# Fitting a Minibinder to a MarR Family Regulator

How does one small protein cover a surface where greasy and charged side chains lie together? Our target, a MarR family DNA-binding transcriptional regulator from Betaproteobacteria, presents methionines and aromatic rings among acids, lysines and arginines. Burying nonpolar surface pays, but a polar group stripped of water needs a new partner.

The target sequence is: MPDTPVSSDLRASMEAFFHAYMAFTAKPDEMLARRGLARVHHRILFFVAHTPGLSVKALLAALGVTKQAINIPLRQLMEMGLVEARAAEHDKRVKELTLTIEGRKLEESLHREQAKLLLAAFAGAGKDAHQGWLDVNLRLASHAK

The starting binder has 87 residues, with two helices joined by a long loop: MTAEELAAEMWRLFRQLMEIDAVIQARAAAAKAAEGPNDDPQDWDDQDPGFDYAKLAELTNEYDRIWLEFHRVHRQWAELVIIPLYQ

Computed backbone of the complex, before any changes:
């Protein structure tokens, strides 16, 4: 089967997506590793920062994981004073998660590193690049099972 | 190392990541099937005796270690191949 311009563009697009993801996670993962933390902790910090008062059930759903899969990482964040849980007002069996002051500082520093990368990429690619990037990634996400 | 050698090492590490991830996903699927209703995370010291949290932690730590090594090799590869294209 001969290569076509469309076929070559798709391979390049797939490789670019992979390499962009590696670049996007590289610095945050180094910063987390210095604290004994990993990618999963960043994901927890991100969702809790985005939705203060997020229930543990909602966090599991957002991450697509079981309680067993996040048990240790979530407890680590709580023991380090980065995340706290409080009983919900109307049902004490429901725990709602928030970032502490120190948890927010860490999440914001991780966010800042990723924002620097995106802003530089959008600036170099031109004014329509941000919207195009957003549109494509949202369409890709809509096909997730 | 050459770009080809770095790419081969990345592929080897990626394959290891996929193998470990498959084991983690299988354990997560079995745990989800056995999951009870809302659990209090502050009671997580009362671990389910039927679930091997130590094994899951071991797998996760190994994945994270290999992930960091994969990042290190990818950066070396990218410095030879990708970054010059956009300097």
């Amino acid at each position: 089967m001969p290569d076509t311009p469309v076929s070559s563009d798709l391979r390049a697009s797939m490789e670019a997506f992979f390499h962009a993801y590696m670049a996007f996670t590289a610095k945050p993962d180094e910063m987390l590793a210095r604290r004994g933390l990993a990618r999963v902790h960043h994901r927890i910090l991100f969702f809790v920062a985005h939705t203060p008062g997020l229930s543990v059930k909602a966090l599991l759903a957002a991450l697509g994981v079981t309680k067993q899969a996040i048990n240790i990482p979530l407890r680590q964040l709580m023991e380090m004073g980065l995340v706290e849980a409080r009983a919900a007002e109307h049902d004490k069996r429901v725990k709602e998660l928030t970032l502490t002051i120190e948890g927010r500082k860490l999440e914001e520093s991780l966010h800042r590193e990723q924002a620097k990368l995106l802003l530089a990429a959008f600036a170099g690619a031109g004014k329509d690049a941000h919207q195009g990037w957003l549109d494509v990634n949202l369409r890709l996400a809509s096909h997730a099972k | 190392m050459t770009a080809e050698e770095l790419a081969a090492e990345m592929w080897r590490l990626f394959r290891q990541l996929m193998e470990i991830d498959a084991v983690i996903q299988a354990r997560a699927a079995a745990a989800k099937a056995a999951e009870g209703p809302n659990d209090d995370p502050q009671d997580w010291d009362d671990q389910d005796p039927g679930f091997d949290y130590a094994k899951l932690a071991e797998l996760t730590n190994e994945y994270d270690r290999i992930w960091l090594e994969f990042h290190r090799v990818h950066r070396q590869w990218a410095e030879l191949v990708i970054i010059p294209l956009y300097q």

Every structure and outcome here is a computer's prediction, and none is a laboratory measurement. Each variant is built on, and compared with, the best design so far, which we call the parent sequence.

## 1. Ala7Arg and Asp46Thr

What happens to binding when the binder carries Ala7Arg and Asp46Thr? Predicted binding improves. Ala7, in the first helix, has no stable target contact, whereas arginine reaches target Glu15 and forms a salt bridge. Loop position 46 makes no lasting contact either way. The charge pair is the likelier cause, though the mutations are not tested separately. Both enter the parent sequence.

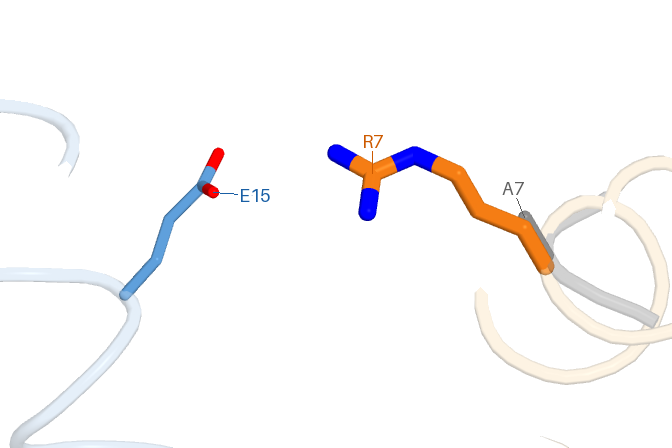
Ala7Arg, with the old side chain in gray, the new one in orange and target Glu15 in blue. Here and below, any dashes link polar atoms that lie close in one sampled model; the text counts only contacts that most of the models share.

## 2. Tyr53Glu and Leu68Glu

Could you say whether Tyr53Glu with Leu68Glu is favourable? No, it is predicted to be strongly unfavourable. In the second helix, Tyr53 lies against target Gln68, Asn71 and Ile72, and Leu68 against target Asp29 and Ala33. The variant cannot be placed reliably on the target. Plausibly, it suffers from losing a broad ring and putting one acid beside another.

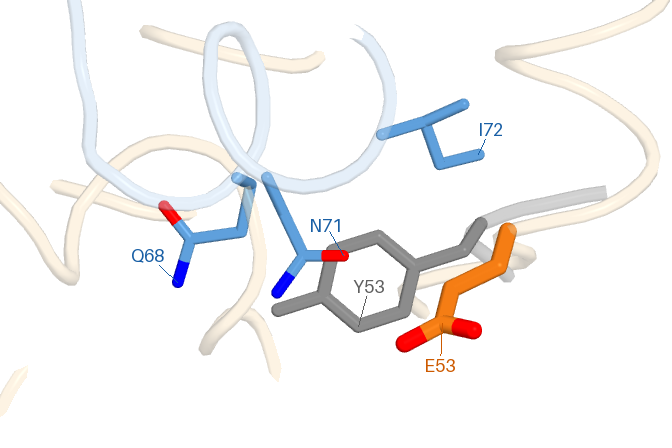
Tyr53Glu, laid onto the parent's pose, with target Gln68, Asn71 and Ile72.

## 3. Tyr53Leu and Leu68Tyr

Is the swap of Tyr53Leu and Leu68Tyr harmful or helpful? Very harmful, according to the prediction. No charge is added, yet again no trustworthy arrangement emerges. Leucine may cover target Gln68 and Asn71 poorly, or tyrosine may crowd target Asp29 and Ala33. We keep the parent sequence.

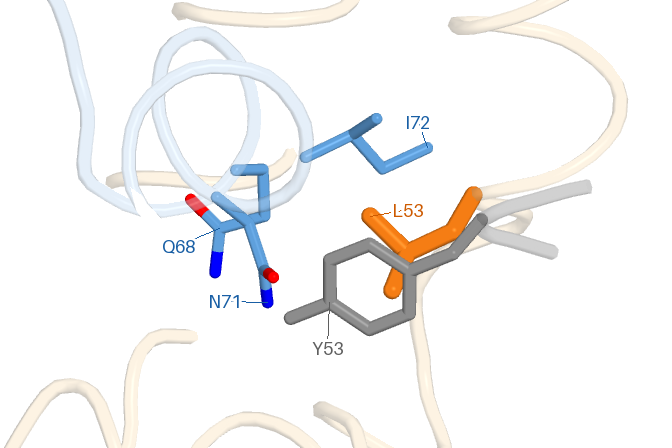
Tyr53Leu beside target Gln68, Asn71 and Ile72.

## 4. Glu35Arg and His71Phe

What do Glu35Arg and His71Phe do to binding? It is expected to deteriorate sharply. Glu35, in the first helix, only grazes target Lys67 and Gln68. His71, in the second, nestles against target Met22, Thr25 and Ala26 and hydrogen-bonds to target Thr25 and Asp29. Phenylalanine cannot make those bonds, which may be why the variant has no dependable placement, although the charge reversal could contribute.

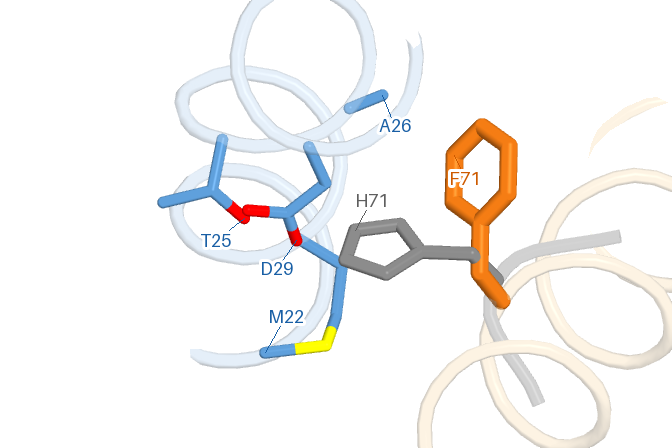
His71Phe among target Met22, Thr25, Ala26 and Asp29.

## 5. Leu68Val and Trp77Thr

Would you call Leu68Val with Trp77Thr favourable? No, modelled binding is far worse. Leu68 touches target Asp29 and Ala33, while Trp77, further along the second helix, covers target His19. With both shortened, the binder's position becomes uncertain. Lost reach could explain this, as could the lower helix preference of these beta-branched residues.

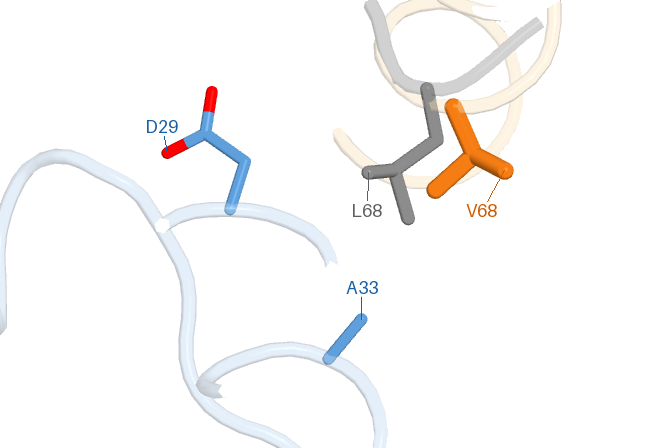
Leu68Val near target Asp29 and Ala33.

## 6. His71Met

Does His71Met alone help or harm? It does great harm in the prediction, leaving no convincing complex. Methionine offers nonpolar bulk but cannot replace the hydrogen bonds to target Thr25 and Asp29. Recalling the phenylalanine variant, we infer that this spot needs histidine's polar nitrogens.

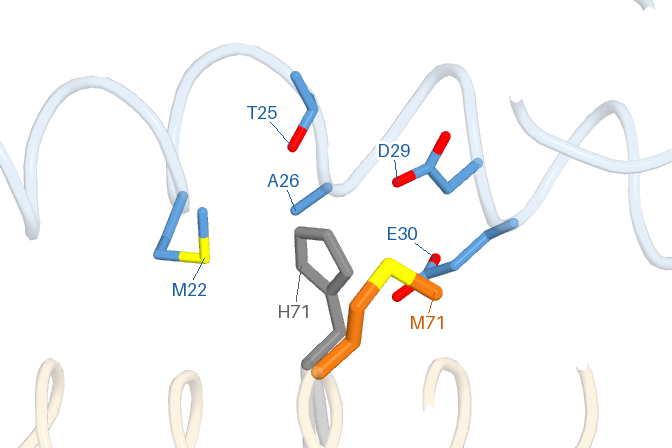
His71Met with target Met22, Thr25, Ala26, Asp29 and Glu30.

## 7. Phe70Leu

How does binding respond to Phe70Leu? It is predicted to improve greatly. Phe70, in the second helix, rests on target Phe18 and Met22. Leucine keeps only the methionine contact, while binder Trp67 gains one with target Arg39. Perhaps a smaller hydrophobic residue that still suits a helix lets its neighbours settle better. Leu70 joins the parent sequence.

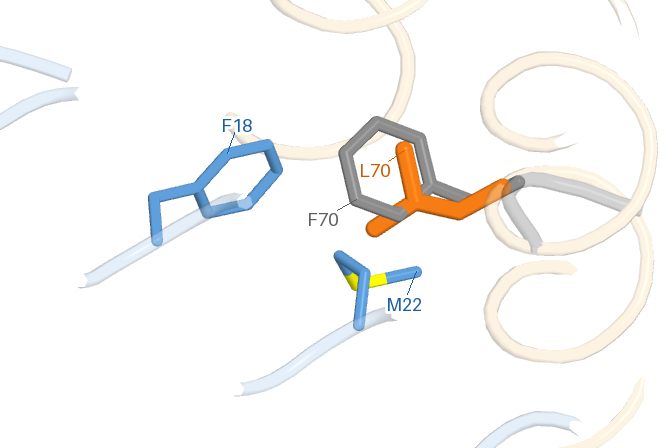
Phe70Leu beside target Phe18 and Met22.

## 8. Asp43Asn and Asp64Leu

Is it favourable to remove two acids through Asp43Asn and Asp64Leu? No, computed binding weakens. Loop residue 43 trades a glancing contact with target Lys67 for one with target Arg75, and residue 64, in the second helix, stays against target Ala38. These contacts do not explain the loss, though less negative charge might mean less attraction to the target's basic residues.

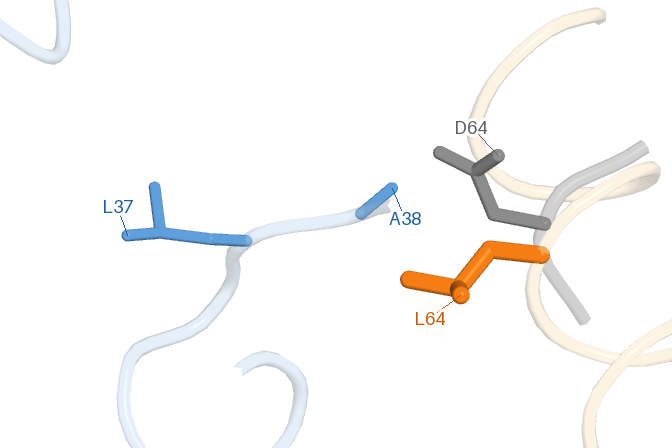
Asp64Leu next to target Leu37 and Ala38.

## 9. Ala31Ile and Asp45Pro

Are Ala31Ile and Asp45Pro helpful or harmful together? Harmful, the prediction suggests. Residue 31, in the first helix, meets target Gln68 either way. In the loop, residue 45 moves its backbone hydrogen bond from target Arg75 to Asn71. New backbone bonds link binder Gly36 and Asn38 to target Lys67, and binder Pro41 to target Arg75. The extra bonds may fail to repay a lost charge or a constrained loop.

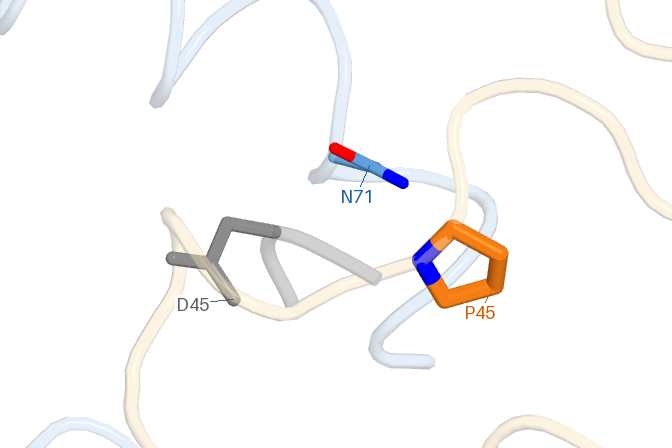
Asp45Pro near target Asn71, with the old binder laid onto the new pose.

## 10. Met10Trp

What becomes of binding with Met10Trp? Predicted binding falls steeply. Met10, in the first helix, just brushes target Phe18 and His19, whereas tryptophan presses on target Met22. Contacts also appear elsewhere, including a hydrogen bond from binder His71 to that methionine's backbone. Such gains leave the result unexplained, but the large ring may crowd a patch that the second helix already occupies.

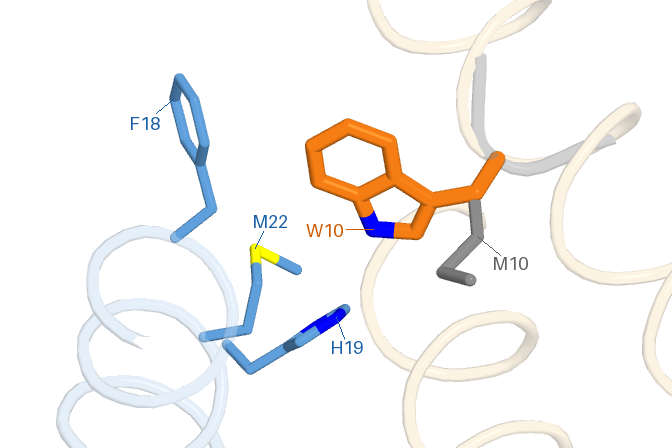
Met10Trp with target Phe18, His19 and Met22.

## 11. Gln42Tyr and Asp43Trp

Might Gln42Tyr with Asp43Trp be favourable? The pair is predicted to be roughly neutral. In the loop, Gln42 touches target Val94 and hydrogen-bonds to the backbone of target Lys95. Tyrosine instead bonds to the target backbone at Lys92 and Arg93 and lies along target Arg93 and Lys95. Residue 43 goes from skimming target Lys67 to resting on it and target Leu60, but binder Trp44 loses its packing against target Asn71. Gains and losses seem to cancel, and the parent sequence stands.

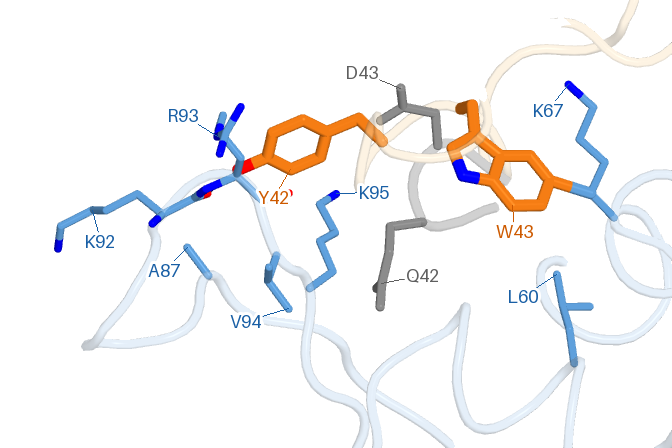
Gln42Tyr and Asp43Trp near target Leu60, Lys67 and Lys92 through Lys95, with the old binder laid onto the new pose.

## 12. Gln42Val and His74Met

Do Gln42Val and His74Met harm or help? They harm modelled binding. Val42 gives up glutamine's contacts for target Val56, Lys57, Leu60 and Lys67. Residue 74, in the second helix, still touches target His19 and Met22 but no longer hydrogen-bonds to that histidine. The missing bond is a reasonable suspect, though this pair cannot settle the blame.

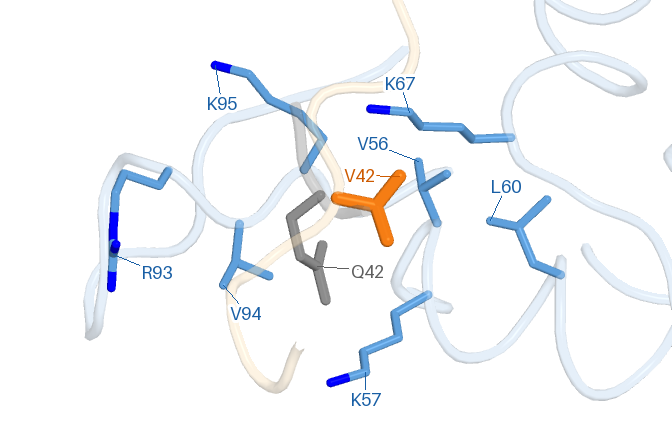
Gln42Val with target Val56, Lys57, Leu60, Lys67 and Arg93 through Lys95.

## 13. Gln42Val and Ala57Glu

What happens when Gln42Val comes with Ala57Glu instead? Binding is expected to improve. Val42 again finds target Val56, Lys57, Leu60 and Lys67, whose hydrocarbon portions suit valine. In the second helix, Glu57 leans on target Ile72, which alanine scarcely reaches. Binder Pro41 gains target Arg93 and Val94, and binder Asp48 forms a salt bridge with target Lys67. Both mutations enter the parent sequence and share the credit, while suspicion of His74Met grows.

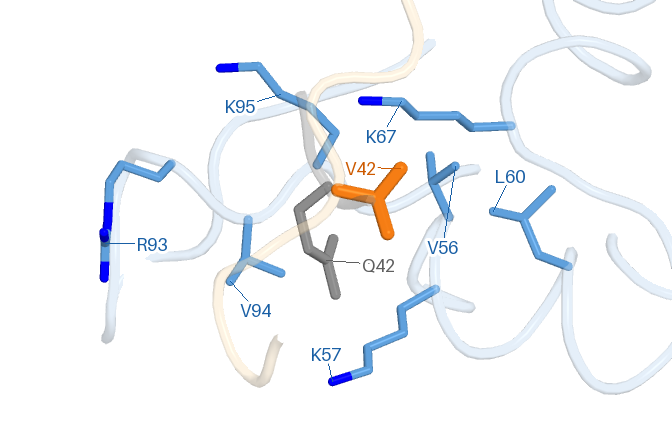
Gln42Val amid target Val56, Lys57, Leu60, Lys67 and Arg93 through Lys95.

## 14. Tyr53Asp

Can you tell whether Tyr53Asp is favourable? No, it is computed to be unfavourable. Tyrosine spans target Gln68 and Asn71, but aspartate reaches only the glutamine. The binder shifts, rearranging the contacts of its Pro41 and Val42. This single mutation suggests that the ring's breadth steadies the interface, consistent with the glutamate and leucine variants.

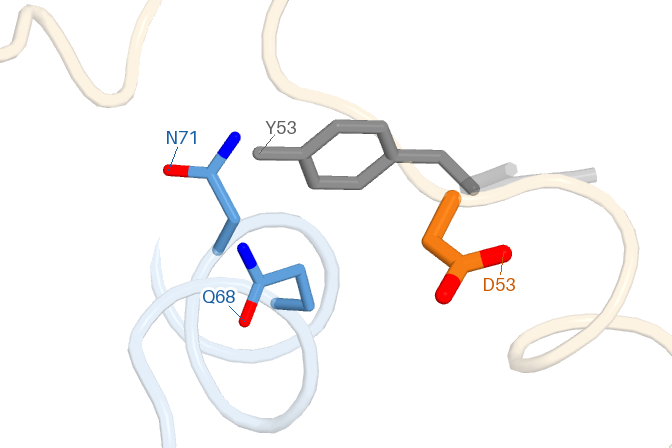
Tyr53Asp beside target Gln68 and Asn71.

## 15. Phe14Ile and Leu70Pro

Is Phe14Ile with Leu70Pro helpful or harmful? Severely harmful, by prediction. Residue 14, in the first helix, stays on target Phe18, but Pro70 hardly reaches leucine's partner, target Met22. Binder Asp48, Glu57 and Asp64 lose contacts with target Lys67, Ile72 and Ala38, respectively. Proline lacks the backbone hydrogen that a helix needs, so distortion is a likely cause, though Phe14Ile may contribute.

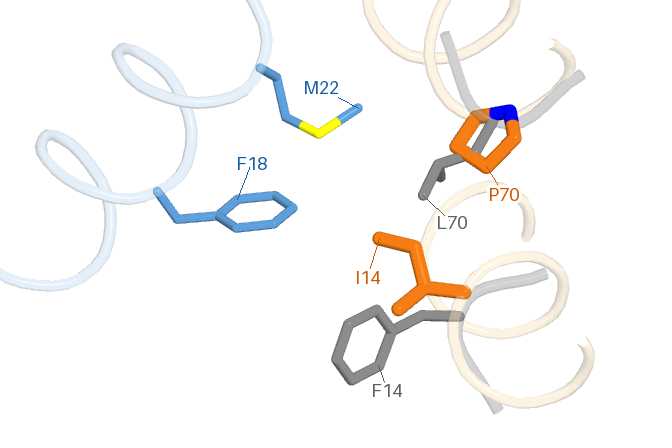
Leu70Pro and Phe14Ile with target Phe18 and Met22.

## 16. Gln47Glu

How does binding fare with Gln47Glu? It is predicted to deteriorate. Gln47, in the loop, touches and hydrogen-bonds to target Asn71. Glutamate holds no lasting contact, and binder Asp45 also loses its backbone bond to that asparagine. The two side chains have similar shapes, so the lost hydrogen-bond donor or the added charge in an acidic loop probably matters.

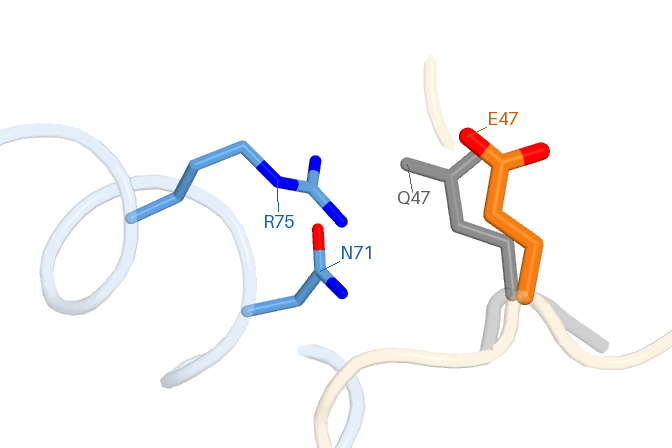
Gln47Glu near target Asn71 and Arg75.

## What does this target want from a binder?

The best design is variant 13, which carries Ala7Arg, Gln42Val, Asp46Thr, Ala57Glu and Phe70Leu. Its interface is confidently modelled, and its predicted binding is far better than that of the start.

Its sequence is: MTAEELRAEMWRLFRQLMEIDAVIQARAAAAKAAEGPNDDPVDWDTQDPGFDYAKLEELTNEYDRIWLELHRVHRQWAELVIIPLYQ

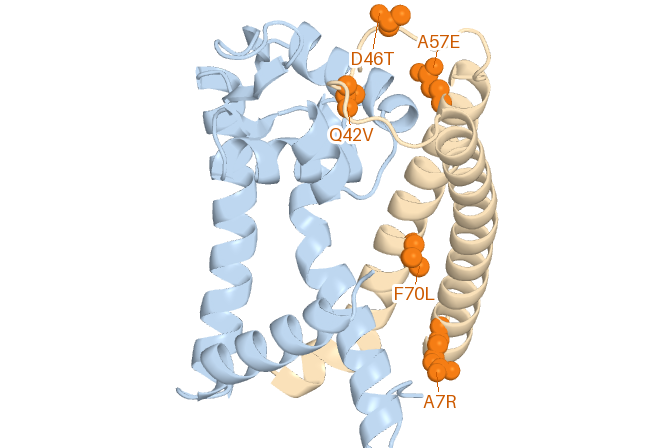
The final complex, with the target in pale blue, the binder in pale orange and side chains that differ from the start as orange spheres.

Along the binder's second helix, the predictions favour packing combined with hydrogen bonding: His71 against target Thr25 and Asp29, and probably His74 against target His19. They favour leucine over phenylalanine at position 70 and a broad tyrosine ring at 53. Binder Trp67, Leu68 and Trp77 complete this face, although none is tested alone.

In the loop, the predictions favour a neutral amide at 47, with Trp44 and Asp45 engaging target Asn71 and Arg75. Paired mutations also support a compact hydrophobic residue at 42 and, in the helices, glutamate at 57 and arginine at 7, opposite target Glu15.

They argue against tryptophan at binder position 10, nonpolar replacements for the interface histidines and, less directly, proline within the second helix. Above all, they favour matching each side chain's size and polarity to its neighbours over simply adding contacts.